Engineer: The target is a kinesin light chain sequence from Rotaria: MGDYSKALEFYEKDLEITKKALPSNHPELAISYNNIGQVYNSMGDYSKALEFYEQAHKIKEKALPSNHRELAISYNNIGQVYSDMGDYSKALEFYEQAHKIKEKAGLPS

The starting design is a 78-residue minibinder: MEERIREVFEEVKDEPYGEIAFHHYKGIVEQARENGFSLKEELEESLEALEEIEPSEETKPFIEARKEVIRAALEELN

Co-folded model of the target and the binder:
């Protein structure tokens, strides 16, 4: 679905209910934040995209081992925002973090 | 895979919270594909995390809708 406002409507409702239903450190809440961040990045609102992606990252760091694949996804997402902003030095830092996790996880085959 | 996701959507779209739950997990499917991760493993972890929560009466329909979406998706993967 390419309609950003409709996608954002669903994800904001998802976040609202998820916050009520689950602990603040629950992995499902990280999914909610990540989805919203992705929509904002597609819209070009990089400040909001980073805000939500960083919230998702904080939850994953607390809930998961440091080499967990979900942290690689988180680093890639943040790196993509910096790349879209034109901060390629910062983007590379985050992409390298994701790569290190993928290497430790044995990816690719 | 996208056809399987669409089939899950058709099963749940008419339920309370079904459409929201579908969109919630659609992002994971896309990211697992982009990063080469097992979709089955991602969905099983999400299901386990949800099963560890004891929902209130107010939030129970939301939690169950998420579990139903995950179970339907896992069934389609097998």
């Amino acid at each position: 679905m390419g309609d950003y406002s409709k996608a954002l409507e669903f994800y904001e409702k998802d976040l609202e209910i998820t916050k009520k239903a689950l602990p603040s450190n629950h992995p499902e809440l990280a999914i909610s934040y990540n989805n919203i961040g992705q929509v904002y990045n597609s819209m070009g609102d990089y400040s909001k995209a980073l805000e939500f992606y960083e919230q998702a990252h904080k939850i994953k760091e607390k809930a998961l081992p440091s080499n967990h694949r979900e942290l690689a996804i988180s680093y890639n997402n943040i790196g993509q925002v910096y790349s879209d902003m034109g901060d390629y030095s910062k983007a590379l830092e985050f992409y390298e973090q994701a790569h290190k996790i993928k290497e430790k996880a044995g990816l690719p085959s | 895979m996208e056809e399987r996701i669409r089939e899950v959507f058709e099963e749940v779209k008419d339920e309370p919270y079904g459409e929201i739950a579908f969109h919630h997990y659609k992002g994971i499917v896309e990211q697992a594909r982009e990063n080469g991760f097992s979709l089955k493993e991602e969905l099983e972890e999400s299901l386990e995390a949800l099963e560890e929560i004891e929902p209130s009466e107010e939030t129970k329909p939301f939690i169950e809708a998420r579990k139903e979406v995950i179970r339907a998706a896992l069934e389609e993967l097998n």

Where does it sit?

Analyst: On a mostly helical surface, with nonpolar target side chains such as Phe10, Ile17, Ile31 and Ile73, acidic Asp14 and Glu28, basic Arg69, and loops bearing His26 and His68. Every structure and binding effect here is computed, and none is measured. Swaps are always in the binder, and each trial is compared with the parent, the best design so far.

Engineer: What does tryptophan in place of Ala49, in helix 3, do?

Analyst: It scores above the start and becomes the parent. Alanine offers only a backbone hydrogen bond to target His26, whereas the broad indole ring lies against His26 and Pro27, probably covering surface that a methyl group cannot reach.

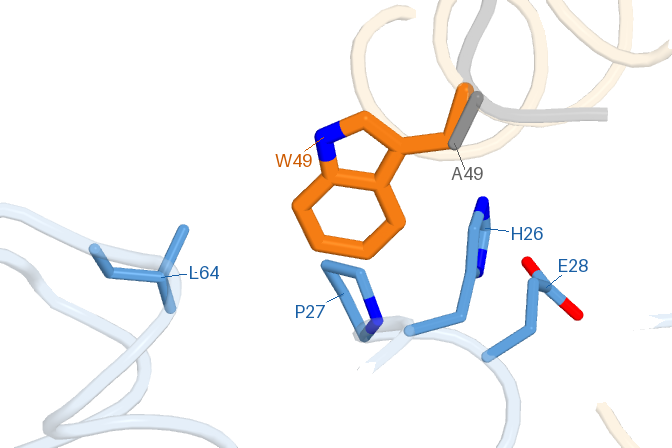
Tryptophan in place of Ala49 near target His26 and Pro27, with the old side chain gray, the new one orange and target residues blue. Each close-up shows one of several predicted models, with close polar atoms joined by dashes; a bond that most other predictions lack is treated as absent in the text.

Engineer: And histidine in place of Asn35, in helix 2, with glutamine in place of Arg66, in helix 4?

Analyst: The modelled interaction gets weaker. His35 still touches target Ile73 but loses the hydrogen bond to Lys102. Neutral Gln66 gives up arginine's salt bridges to target Asp14 and Glu28. The lost charge is a plausible cause, though the swaps are not separated.

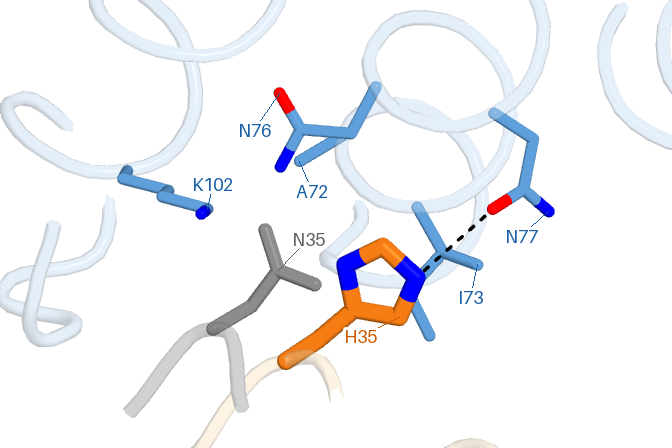
Histidine in place of Asn35, near target Ile73, Asn76 and Lys102.

Engineer: What about tyrosines in place of His23 and His24, in helix 2?

Analyst: The pair scores above the parent, and both carry forward. Tyr23 keeps target Phe10 and Tyr11 and extends to Lys6 and Ala7. Tyr24 retains a hydrogen bond to target Glu28 and contact with Ile31, but releases Asp14, Ser32 and Asn35. The larger rings may fit better, although neither can take sole credit.

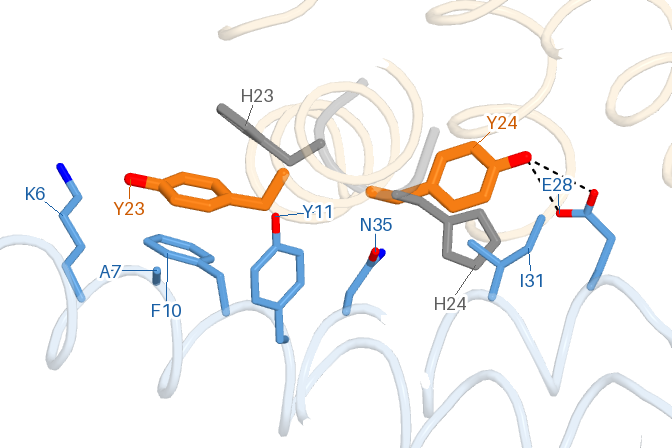
Tyrosines in place of His23 and His24, near target Phe10, Tyr11, Glu28 and Ile31.

Engineer: How does leucine in place of Tyr24 fare?

Analyst: Far below the parent. Leucine touches only target Asp14, abandoning Glu28 and Ile31, and binder Arg66 loses hydrogen bonds too. This position seems to need a ring with a polar group, beyond simple hydrophobic bulk.

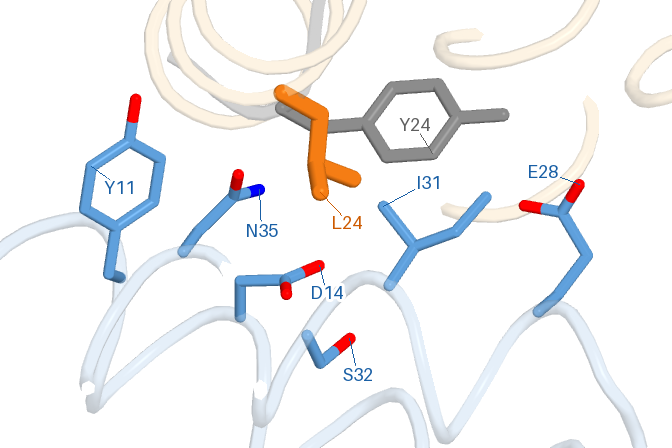
Leucine in place of Tyr24, near target Asp14, Glu28 and Ile31.

Engineer: Serine in place of Trp49?

Analyst: That weakens the modelled interaction. In this parent, tryptophan spans target Pro27, Glu28, Leu64 and His68, while serine reaches only Glu28. Again, covering this patch appears to matter.

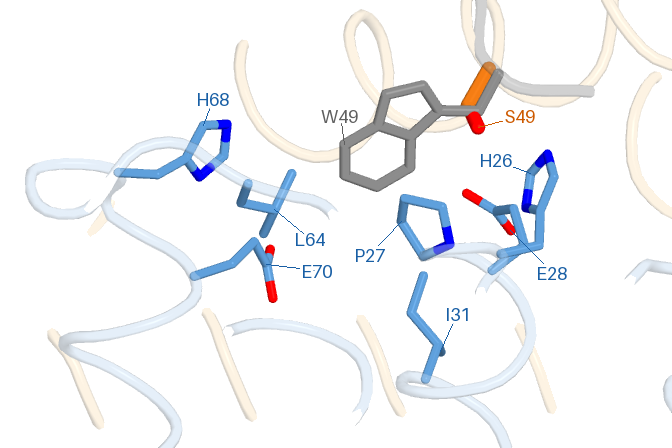
Serine in place of Trp49, near target Pro27, Glu28, Leu64 and His68.

Engineer: Next door, what happens with phenylalanine in place of Leu50?

Analyst: The design scores far below the parent. Either side chain rests against target Glu28, so the direct contact does not explain the drop. Binder Arg66 loses its hydrogen bond to the Glu28 backbone and binder Ile53 leaves target His26, hinting that the ring crowds its neighbours.

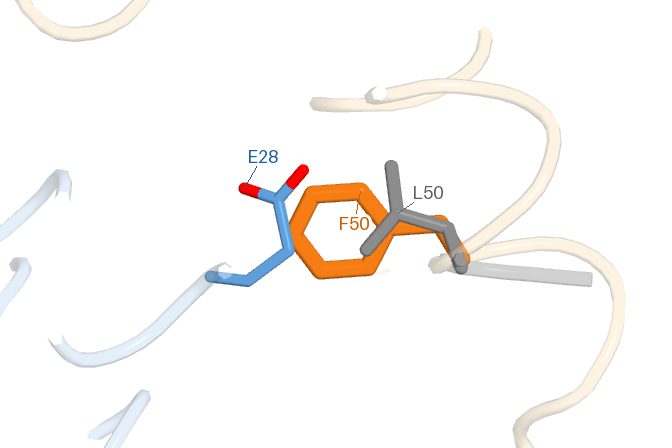
Phenylalanine in place of Leu50, beside target Glu28.

Engineer: How about glutamine in place of Phe37, in a loop, and threonine in place of Phe62, in helix 4?

Analyst: The modelled interaction gets much weaker. Phe37 lies against target Arg69, Ile73 and Leu107, and glutamine keeps only Ile73. Phe62 covers target Asp14, Ile17 and Thr18, and threonine keeps only Ile17. Lost aromatic packing may be responsible, but this trial cannot say at which position.

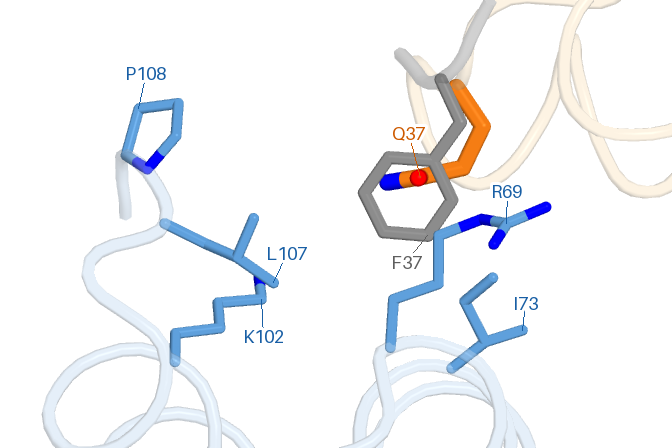
Glutamine in place of Phe37, near target Arg69, Ile73 and Leu107.

Engineer: What comes of valine in place of Tyr23?

Analyst: It scores below the parent. Valine preserves the contacts with target Phe10 and Tyr11, including the backbone hydrogen bond, but falls short of Lys6 and Ala7. That suggests tyrosine's reach is useful in itself.

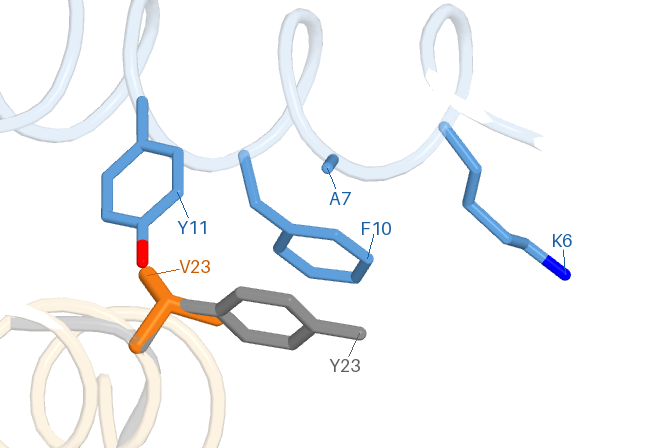
Valine in place of Tyr23, near target Lys6, Ala7, Phe10 and Tyr11.

Engineer: Take phenylalanine in place of Tyr23, aspartate in place of Ser46, in helix 3, and glutamine in place of Arg66.

Analyst: Together they score far below the parent. Phe23 loses only target Lys6. Asp46 replaces a hydrogen bond to target Glu28 with a nearby negative charge, while Gln66 hydrogen bonds to Asp14 but forms no salt bridge. Adding negative charge and removing positive charge beside these acids probably hurts, though no swap is isolated.

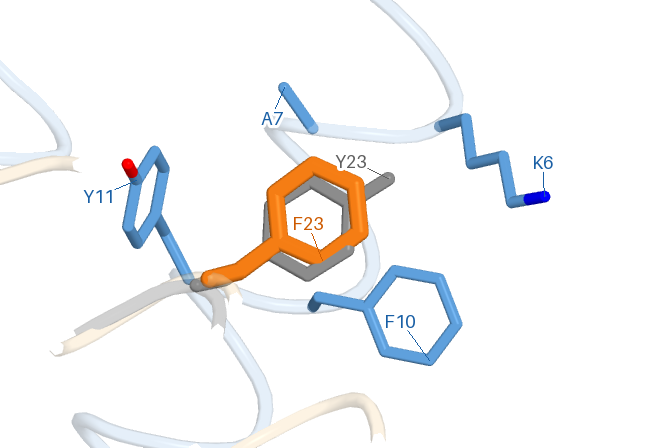
Phenylalanine in place of Tyr23, near target Lys6, Ala7, Phe10 and Tyr11.

Engineer: And serine in place of Gly27, in helix 2, with histidine in place of Arg66?

Analyst: The modelled interaction is much weaker. Position 27 trades a backbone hydrogen bond to target Tyr11 for a hydrogen bond to target Asn35. Shorter and mostly uncharged, His66 makes no lasting contact, losing target Asp14, Thr18, Glu28 and Ser32. Either swap could contribute.

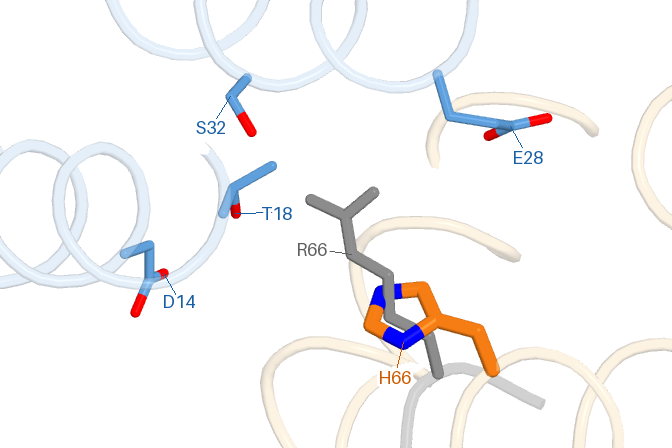
Histidine in place of Arg66, near target Asp14, Thr18, Glu28 and Ser32.

Engineer: What does leucine in place of Lys26, in helix 2, do?

Analyst: It scores above the parent and is kept. Both residues merely graze target Tyr11, so the contacts leave the gain unexplained.

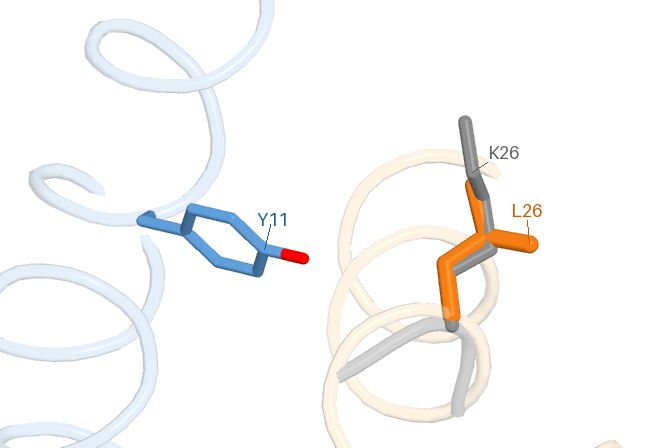
Leucine in place of Lys26, near target Tyr11.

Engineer: Now arginine in place of Glu7, in helix 1, valine in place of Ile53, in a loop, and alanine in place of Phe62?

Analyst: The modelled interaction gets stronger, and all three join the parent. Position 7 stays off the interface, Val53 keeps target Leu22 and His26, and Ala62 retains only Ile17. Elsewhere, binder Ile20 gains target Ile17, and binder Glu58 forms a salt bridge with target Lys20. The source of the gain is unclear, but the Phe62 ring is dispensable here, which makes Phe37 the likelier loss in the earlier pair.

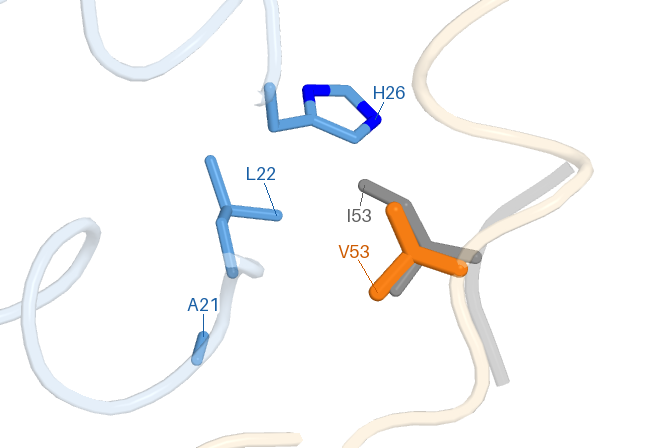
Valine in place of Ile53, near target Leu22 and His26.

Engineer: What of isoleucine in place of Glu42 and aspartate in place of Glu45, in helix 3, plus isoleucine in place of Thr59, in helix 4?

Analyst: They score about level with the parent, which stays. Ile42 loses a salt bridge to target Arg69 but also removes a like charge near Glu70. Asp45 keeps target Arg69 and loses His68, while Ile59 trades target Lys20 for Ile17. Binder Glu41 picks up a salt bridge to Arg69, so gains and losses may cancel.

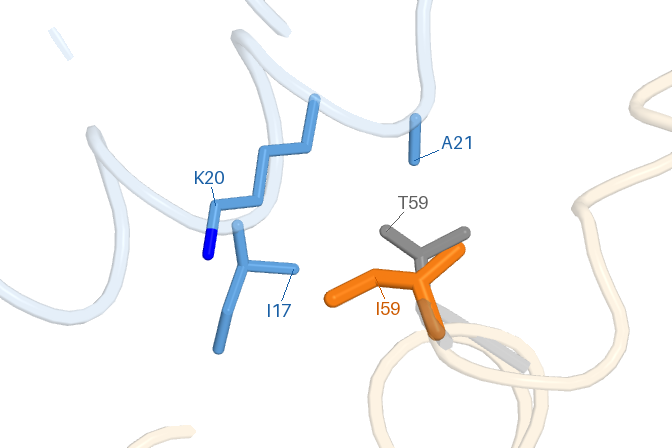
Isoleucine in place of Thr59, near target Ile17, Lys20 and Ala21.

Engineer: Consider glutamine in place of Asn35, glutamate in place of Ser46 and phenylalanine in place of Leu50.

Analyst: That combination scores far below the parent. Gln35 adds hydrogen bonds to target Asn77 and the Ile73 backbone, but Glu46 brings negative charge close to target Glu28 and Glu70. Phe50, still against Glu28, fares badly alone in an earlier parent, so it and the repulsion are both suspects.

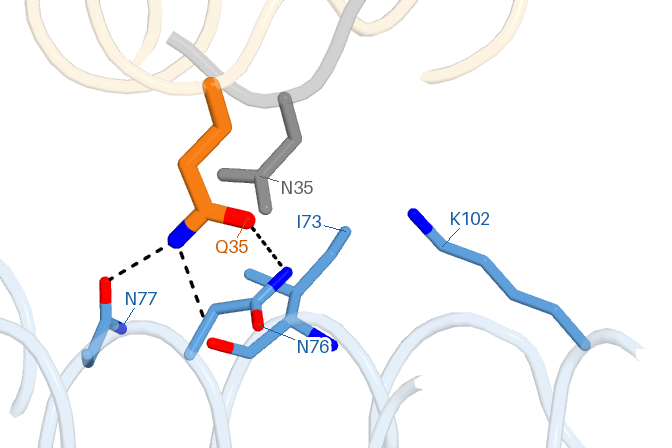
Glutamine in place of Asn35, near target Ile73, Asn76 and Asn77.

Engineer: How does leucine in place of Phe9, in helix 1, turn out?

Analyst: The modelled interaction gets weaker. Neither residue has a lasting target contact, so the interface offers no explanation. Phenylalanine may support the binder's own fold.

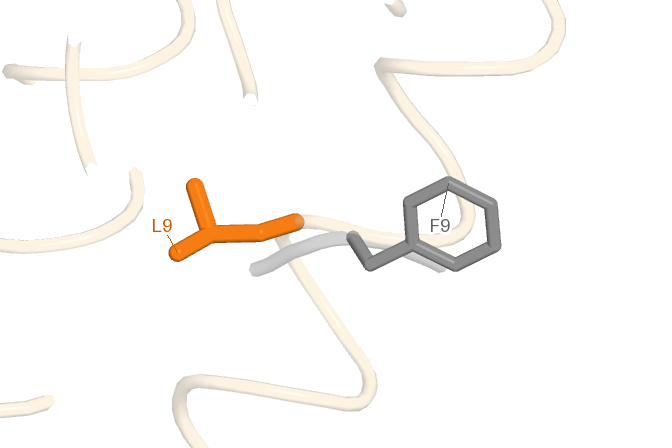
Leucine in place of Phe9, with no target residue close enough to show.

Engineer: And alanine in place of Tyr24, asparagine in place of Trp49 and lysine in place of Arg66?

Analyst: They score far below the parent. Ala24 loses target Glu28 and Ile31, and Asn49 keeps only Glu28 from tryptophan's patch. Lys66 pairs with target Asp14 but no longer with Glu28, perhaps because an amine spans less than arginine's guanidinium. The shares of the loss cannot be separated.

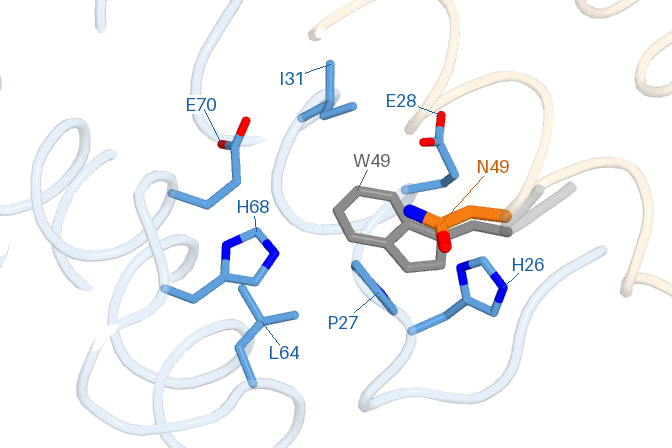
Asparagine in place of Trp49, near target Pro27, Glu28, Leu64 and His68.

Engineer: Which design is best overall?

Analyst: The one carrying Arg7, Tyr23, Tyr24, Leu26, Trp49, Val53 and Ala62. It scores far above the start, with a confidently predicted interface: MEERIRRVFEEVKDEPYGEIAFYYYLGIVEQARENGFSLKEELEESLEWLEEVEPSEETKPAIEARKEVIRAALEELN

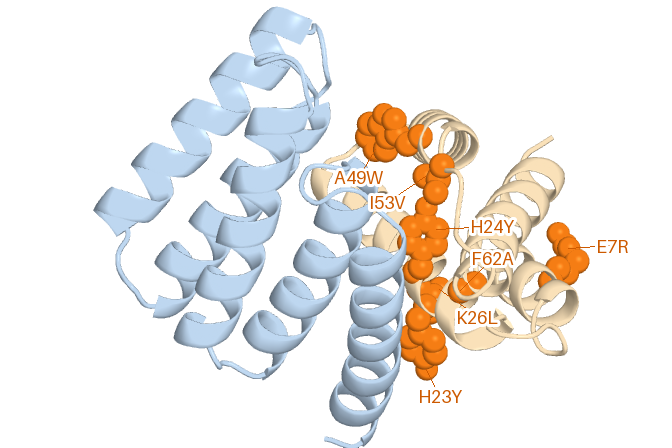
The final complex, with the target pale blue, the binder pale orange and side chains that differ from the start as orange spheres.

Engineer: So what does this target want from a binder?

Analyst: The predictions favor large aromatics at three binder positions: Tyr23 along target Lys6, Ala7, Phe10 and Tyr11, Tyr24 on Glu28 and Ile31, and Trp49 across Pro27, Leu64 and His68. Around target Glu28, they favor binder Leu50, a neutral hydrogen bonder such as Ser46, and Arg66 bridging to Asp14. Binder Phe37 against target Arg69 and Ile73 also looks worth keeping, although the evidence for 37, 46 and 66 comes only from combined swaps. Binder Leu26 and Phe9 are preferred for reasons the contacts do not reveal, and position 62 can be small. The changes to avoid are shrinking those three aromatics, putting phenylalanine at 50, placing an acid at 46 and giving up arginine at 66.